Biochemist: The target is an XRE family transcriptional regulator from Pseudomonas, possibly just one domain of it, and the binder is an antibody Fv.

Target sequence: MLQERLDLLKLAKPVRNQIDDLVRALNAASTRADLEREAEMQIALIGELESGRKVKPADVETLYIIFDDAVQARLQELPTAPRP

Starting antibody: VH: QVQLVQSGAEVKKPGASVKVSCKASGYKRIRHYIHWVRQAPGQGLEWMGYIDPSEGETKYNEKFRGKATMTSDTSASTAYMELSSLRSDDTAVYYCARSLIQPGSMLYWGQGTTVTVSS VL: DIVMTQSPSTLSASVGDRVTITCKASQDIIDYLAWYQQKPGKAPKLLISDASSLRSGVPSRFSGSGSGTEFTLTISSLQPDDFATYFCQQTLEIPPTFGQGTKLEIK

The two are predicted to dock like this:
């Protein structure tokens, strides 16, 4: 689960709080456009965390993977989920 | 910010091949969909296929099956497209573009690579 | 393949005009439609996803509407920077086909 994967990173509390805000927004997303917007917001936050040295380089890559997986999982839950 | 940087312009003779690269700047090994789009001179946009670098999954437009081969090097955050048996009508600008969800819109585009095939 | 047909192919308009470009799908694509702007020598730029969702940073004079098989892109007050070619794309099925484009020329 998304929260369990984030817990394994043992992120500093202020960093985890920012990430938790994005997780809440992701879970509230109701359209594909919302998901695209949230994916962009996640990339921007992770970039800020990297440039500010708030997370280790290895955790930056792991955060991208965790969020990419979460976005795709959320897409499959949407009422109008596409049939590839 | 996300940037896709493509390899430089190529001039080739008929029968040759070309390999175009598309490097994602600011990312390391993350999952995303890299699409390739062709634009012949004075023409519209034509979708060629995509690759999911994290899983190696590819999908091709049937029109380009056997002409284009899409690969990736996830450790270099780079996608590649190779065009084989080049003909003059392969002359075009080739773009890479990235979507964050599938199906989804192409949010980020490379600058394009001009491939010119002439005798 | 789903065929996307744009109209008109070329449109001439003056600064300040309201401009409408139409995109028609050969079958129901729900709201799986994107609009792109392309200026000469440049890559396309995403304007709108899911028929009506304006991308962040795109001027609010751009809007999209429609569902099913008929879609429109509207520029409420044309600016000089809007001179470009516009493409729609269905994003429902592979291959995610583009319309043929609409060249917007400023008088």
């Amino acid at each position: 689960m998304l929260q369990e994967r984030l817990d394994l990173l043992k992120l500093a509390k202020p960093v985890r709080n920012q990430i938790d805000d994005l997780v809440r927004a992701l879970n509230a997303a109701s359209t594909r456009a919302d998901l695209e917007r949230e994916a962009e917001m996640q990339i921007a936050l992770i970039g800020e965390l990297e440039s500010g040295r708030k997370v280790k380089p290895a955790d930056v890559e792991t955060l991208y993977i965790i969020f990419d997986d979460a976005v795709q999982a959320r897409l499959q839950e949407l009422p109008t989920a596409p049939r590839p | 910010q996300v940037q896709l940087v493509q390899s430089g312009a190529e001039v080739k003779k008929p029968g040759a091949s070309v390999k175009v690269s598309c490097k994602a700047s600011g990312y390391k090994r993350i999952r995303h969909y890299i699409h390739w789009v062709r634009q012949a001179p004075g023409q519209g946009l034509e979708w060629m296929g995509y690759i999911d670098p994290s899983e190696g999954e590819t999908k091709y437009n049937e029109k380009f099956r056997g002409k284009a081969t899409m690969t990736s090097d996830t450790s270099a955050s780079t996608a590649y497209m190779e065009l084989s048996s080049l003909r003059s009508d392969d002359t075009a600008v080739y773009y890479c573009a990235r979507s964050l969800i599938q199906p989804g819109s192409m949010l980020y585009w490379g600058q394009g690579t001009t491939v010119t095939v002439s005798s | 393949d789903i065929v996307m047909t744009q109209s008109p192919s070329t449109l001439s308009a003056s600064v300040g005009d309201r401009v409408t470009i139409t995109c028609k799908a050969s079958q129901d694509i729900i709201d799986y439609l994107a609009w792109y702007q392309q200026k000469p020598g440049k890559a396309p730029k995403l304007l709108i996803s899911d028929a009506s969702s304006l991308r962040s940073g795109v001027p609010s004079r751009f809007s999209g509407s429609g569902s099913g098989t008929e879609f429109t892109l509207t520029i409420s007050s044309l600016q000089p920077d809007d001179f470009a070619t516009y493409f729609c794309q269905q994003t429902l099925e592979i291959p995610p086909t583009f319309g043929q484009g609409t060249k917007l020329e400023i008088k």

What is the site like?

Structural biologist: It is mostly helical. Target L35, A39, I43, Y64, V71 and L75 offer nonpolar surface, alongside charged R32, E36, E40 and D68 and a proline-rich loop spanning L78 to R83. Numbering runs sequentially along each chain; antibody residues are marked heavy or light, and the rest are the target's. All structures and binding effects here are computed, and only experiments could confirm them.

Biochemist: Each step modifies the incumbent, the best design so far. What comes of heavy H32->Q, I101->L, S105->T and M106->I?

Structural biologist: Heavy I101 rests against target R32, E36 and L75, and heavy S105 makes a backbone hydrogen bond to E36; the other two have no stable contact. The variant comes out ahead in the prediction and becomes the incumbent. Heavy L101 trades R32 for L35, and heavy T105 keeps the bond. Leucine may fit this nonpolar patch better, but no replacement can take individual credit.

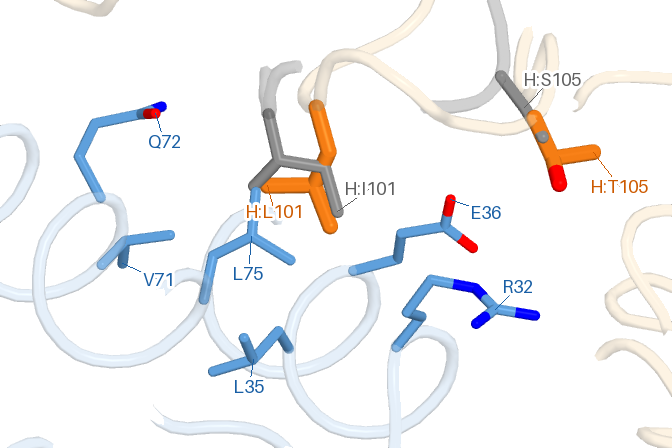
Heavy I101->L and S105->T near target R32, L35, E36 and L75, with old side chains gray, new ones orange and target residues blue. These views use one predicted model apiece and draw its polar contacts as dashes; the text follows the consensus of the predictions, so the two can differ.

Biochemist: And light I94->L?

Structural biologist: That CDR-L3 isoleucine has no lasting target contact. The prediction is essentially level, so the incumbent stays. Leucine likewise finds no partner.

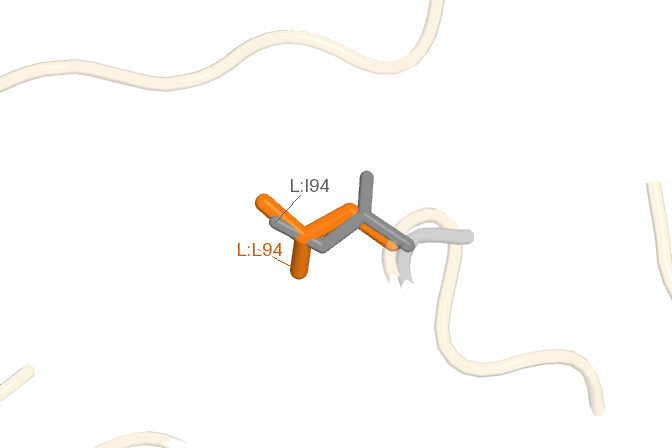
Light I94->L, with no target residue close enough to draw.

Biochemist: What about heavy I30->L, L101->D, G104->R and Y108->A?

Structural biologist: Heavy I30 lies against target I43, Y64 and D68, and heavy L101 against L35, E36 and L75. Heavy G104 grazes E36, while heavy Y108 hydrogen-bonds to E40. The result is a large predicted loss, with no reliable pose. Aspartate beside nonpolar residues and acidic E36 is a plausible culprit, as is removing the tyrosine.

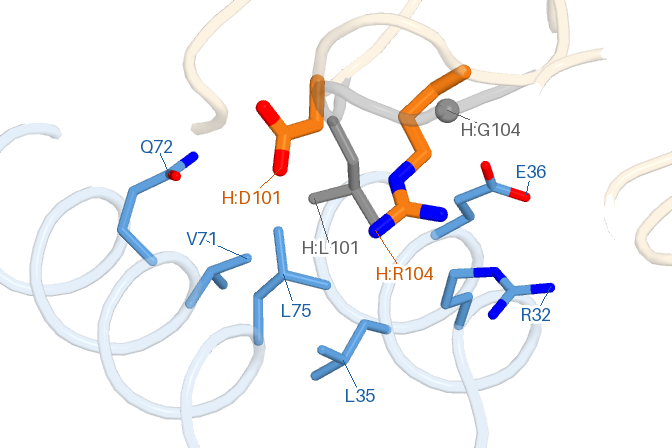
Heavy L101->D and G104->R, laid onto the incumbent's pose near target L35, E36 and L75.

Biochemist: How about heavy R29->L, R31->A and Q32->N with light Y32->L?

Structural biologist: Heavy R29 brushes target E61, Y64 and I65, heavy R31 touches Q72 and makes a backbone hydrogen bond to D68, and heavy Q32 has no regular partner. Light Y32 meets P82 and hydrogen-bonds to R32 and the T80 backbone. This comes out behind in the prediction. The pose shifts: heavy A31 meets Y64, while light L32 retains only packing against R32. Leucine cannot replace tyrosine's hydrogen bonds, which may contribute.

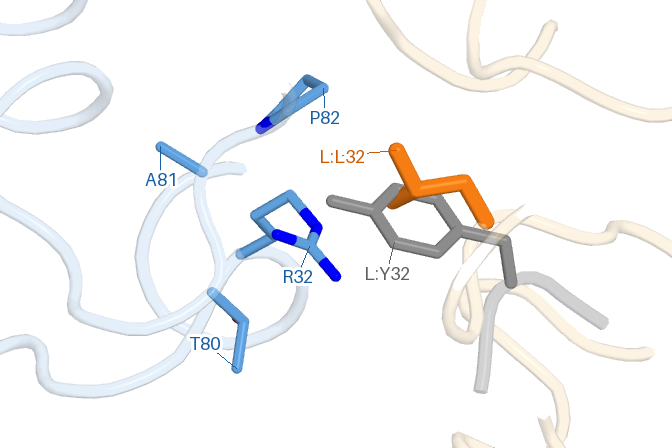
Light Y32->L beside target R32, T80, A81 and P82.

Biochemist: What happens with heavy I30->T, L101->F, G104->I and Y108->R?

Structural biologist: As before, heavy I30 and L101 cover nonpolar patches, heavy G104 skims E36, and heavy Y108 bonds to E40. The set is predicted to diminish binding greatly. No dependable pose emerges, so crowding by phenylalanine and isoleucine is only a guess.

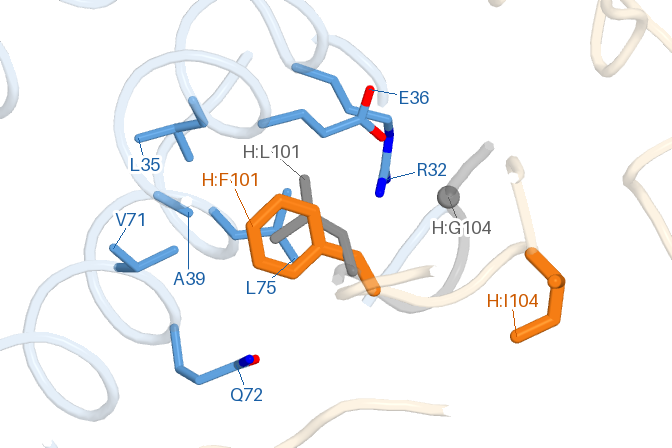
Heavy L101->F and G104->I with target L35, E36, V71 and L75.

Biochemist: And light R55->Y alone?

Structural biologist: The arginine forms a salt bridge with target E40. Replacing it gives a predicted loss. Tyrosine still touches E40 and hydrogen-bonds to it, suggesting that a neutral donor cannot make up for the positive charge here.

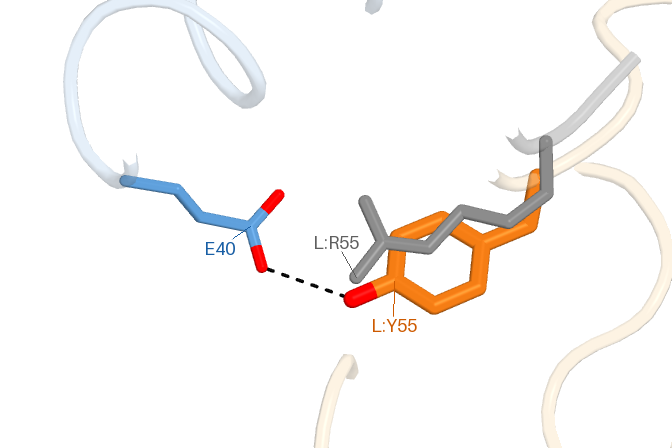
Light R55->Y beside target E40.

Biochemist: What of heavy P53->L and S54->G, with light I94->L again?

Structural biologist: None of the three consistently touches the target. Together they yield a predicted gain and a new incumbent. The new residues make no stable contacts either, but heavy L101 reaches V71, and heavy P103 gains R83 and a backbone hydrogen bond to R32. Light D31 and Y32 lose their polar links to target R32. Since the light replacement was neutral alone, the CDR-H2 pair may act indirectly through loop shape.

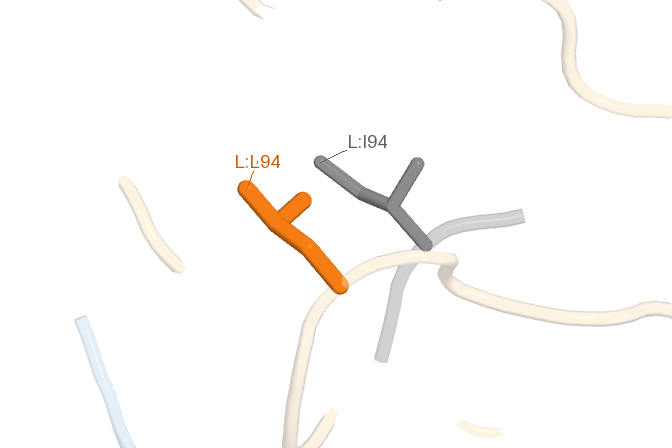
Light I94->L, with no target residue within drawing range.

Biochemist: How does light S49->M fare?

Structural biologist: This framework serine only grazes target A33 and E36. The variant falls far behind in the prediction. Methionine presses against E36, while heavy L100 loses E40, heavy L101 loses V71 and heavy P103 loses R83. The extra bulk probably unseats CDR-H3.

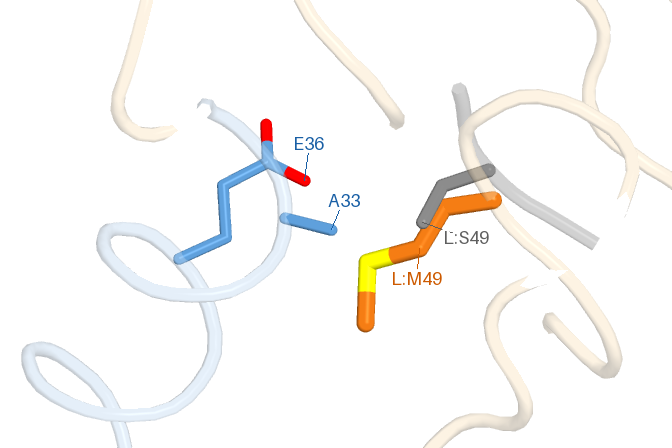
Light S49->M next to target A33 and E36.

Biochemist: And heavy R29->K and G104->E with light S53->L?

Structural biologist: Heavy R29 now touches target I43 and forms a salt bridge with D68. Heavy G104 skims R32 and E36, and light S53 skims A33. The predicted loss is large, and the pose is uncertain. Glutamate might repel E36, or the loop may need glycine's small size and flexibility, but the other replacements cloud the cause.

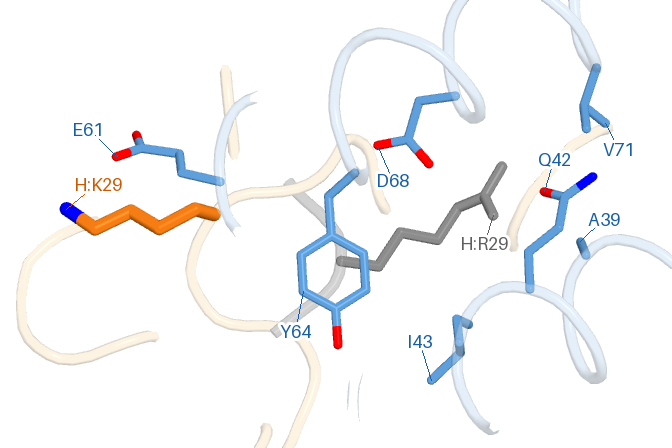
Heavy R29->K, laid onto the incumbent's pose near target I43, Y64 and D68.

Biochemist: What do heavy K28->R, R31->A and L107->Y do?

Structural biologist: Heavy K28 and R31 form salt bridges with target E50 and D69, respectively, and heavy L107 leans on E40. This step is predicted to diminish binding sharply. Heavy Y107 adds a hydrogen bond to E36, but both bridges vanish, heavy L100 loses I43 and heavy L101 loses V71. Those losses seem to outweigh the additions.

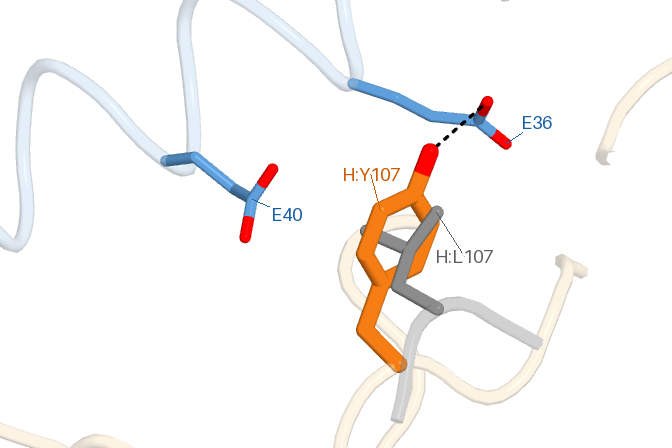
Heavy L107->Y beside target E36 and E40.

Biochemist: What about heavy E55->D?

Structural biologist: This CDR-H2 glutamate has no persistent target partner. Predicted binding is about unchanged, and the incumbent stands. Aspartate keeps the charge and also stays out of contact.

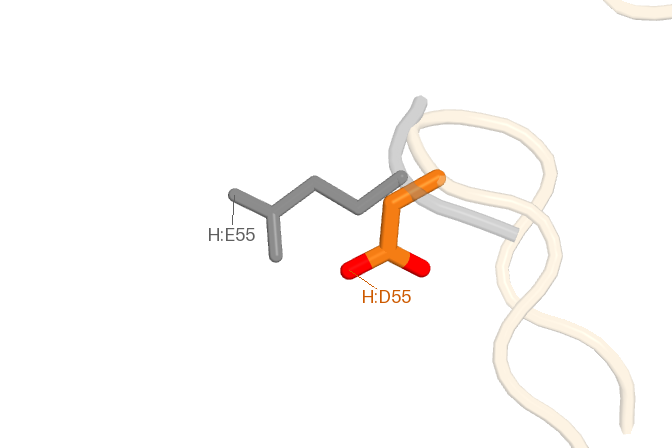
Heavy E55->D, with no target residue near enough to show.

Biochemist: Then heavy L101->V and Y108->P with light Y32->I and S49->P?

Structural biologist: Heavy L101 contacts target E36, V71 and L75, and heavy Y108 bonds to E40. Light Y32 engages R32, T80 and P82, while light S49 brushes A33 and E36. The combination comes out far behind in the prediction. Valine swaps V71 for R32, isoleucine keeps only T80, and neither proline holds a contact. A new bridge from heavy R98 to E40 apparently cannot compensate, and the prolines may also distort the backbone.

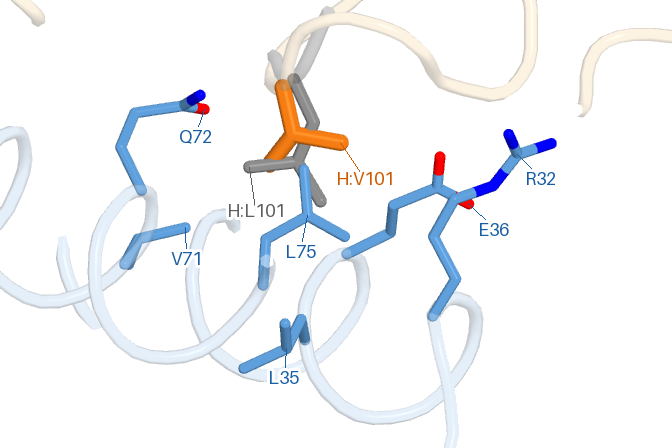
Heavy L101->V among target R32, E36, V71 and L75.

Biochemist: And heavy L100->F by itself?

Structural biologist: The leucine sits against target A39, E40 and I43. Here there is a large predicted loss. Phenylalanine touches the same residues, yet heavy Y27 loses I43, heavy L101 loses V71 and heavy P103 loses its bond to R32. Although some contacts form elsewhere, the rigid ring probably fits this helix face poorly.

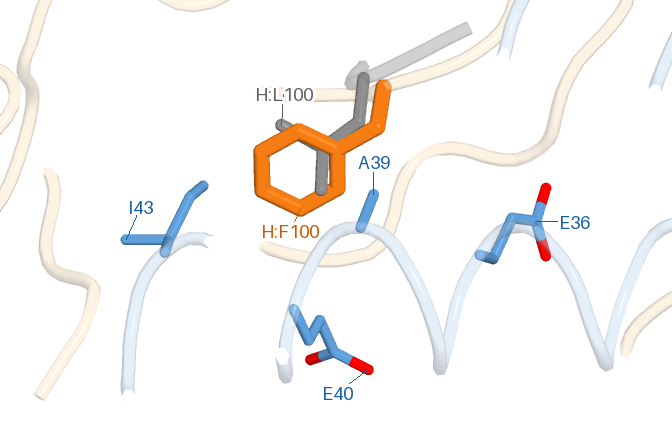
Heavy L100->F with target E36, A39, E40 and I43.

Biochemist: What follows from heavy R29->P with light Y32->H and D50->N?

Structural biologist: Heavy R29 bridges to target D68, and light Y32 spans R32, T80 and P82. Light D50, though close to acidic E36, pairs with R32 and hydrogen-bonds to the A33 backbone. These replacements are predicted to diminish binding. The antibody adopts a different pose, with light N50 bonding to E61 and T62 and the other two disengaged. Removing partners of target R32 may release the original orientation.

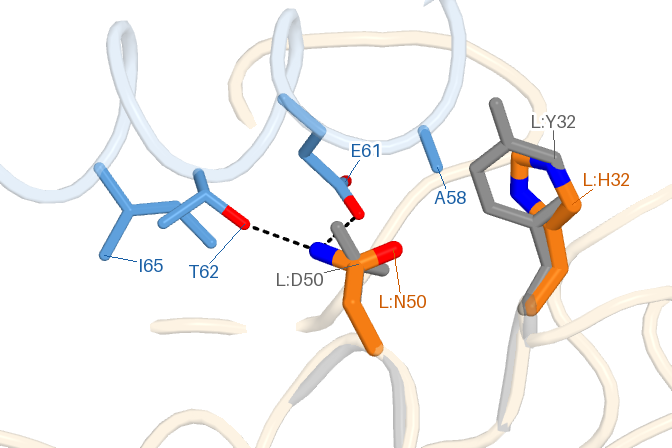
Light D50->N and Y32->H near target A58, E61, T62 and I65, with the old binder laid onto the new pose.

Biochemist: How about light D31->N?

Structural biologist: In the incumbent, that aspartate has no stable target contact. The replacement is predicted to boost binding and is carried forward. Asparagine has no direct partner either, but light I30 and Y32 now engage target P79, and light L92 meets T80, while CDR-H3 gives up some contacts. Removing the charge may let CDR-L1 settle against the target loop.

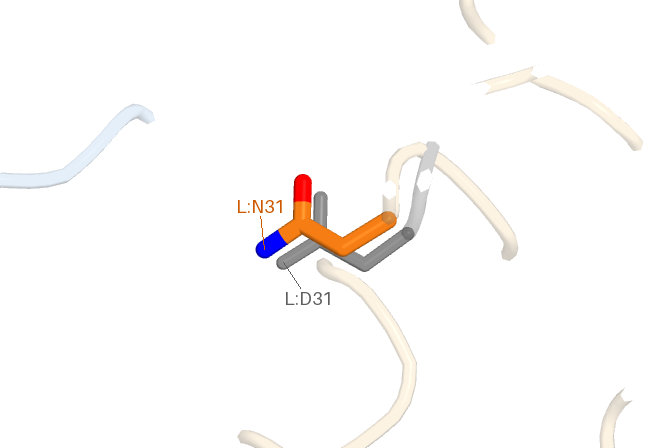
Light D31->N, with no target residue close enough to appear.

Biochemist: And heavy R31->K and Y108->N with light I30->S and E93->W?

Structural biologist: Heavy R31 bridges to target D68 and touches Q72, heavy Y108 bonds to E40, light I30 rests on P79 and T80, and light E93 pairs with R83. The prediction puts this far behind. In a different pose, heavy K31 meets I43 and the other three lose contact. Stripping anchors across the site probably explains it.

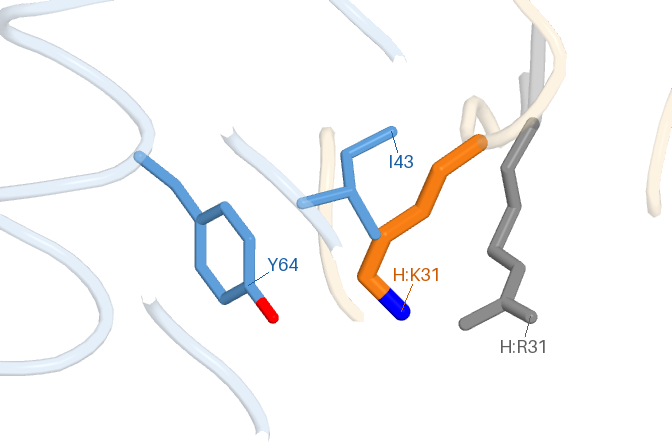
Heavy R31->K near target I43 and Y64, with the old binder laid onto the new pose.

Biochemist: Which design is best overall?

Structural biologist: The one carrying heavy H32->Q, P53->L, S54->G, I101->L, S105->T and M106->I, plus light D31->N and I94->L. It comes out far ahead of the start in the prediction, with a confidently modelled interface.

Its sequence: VH: QVQLVQSGAEVKKPGASVKVSCKASGYKRIRQYIHWVRQAPGQGLEWMGYIDLGEGETKYNEKFRGKATMTSDTSASTAYMELSSLRSDDTAVYYCARSLLQPGTILYWGQGTTVTVSS VL: DIVMTQSPSTLSASVGDRVTITCKASQDIINYLAWYQQKPGKAPKLLISDASSLRSGVPSRFSGSGSGTEFTLTISSLQPDDFATYFCQQTLELPPTFGQGTKLEIK

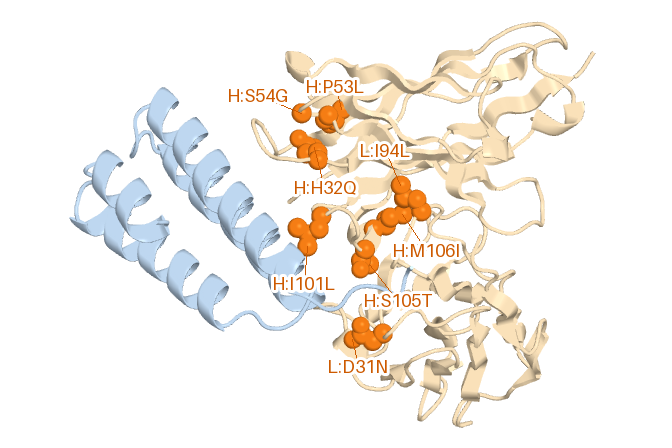
The whole final complex, with the target pale blue, the binder pale orange and side chains that differ from the start as orange spheres.

Biochemist: So what does this target want from a binder?

Structural biologist: The predictions favor aliphatic side chains on its helices: heavy L100 against A39 and I43, heavy L101 against L35 and L75, and heavy I30 against I43 and Y64. Around these they favor complementary charges, with light R55 at E40, heavy R31 at D68, light D50 at R32 and light E93 at R83. Heavy T105 and Y108 supply hydrogen bonds to target E36 and E40, while light I30 and Y32 hold the proline-rich loop, with neutral light N31 between them.

Single replacements argue against phenylalanine at heavy 100, bulk at light 49 and losing the charge at light 55. Every variant replacing heavy G104, heavy Y108 or light Y32 also brings a predicted loss, though always alongside other changes, so keeping that glycine and both tyrosines is the cautious choice.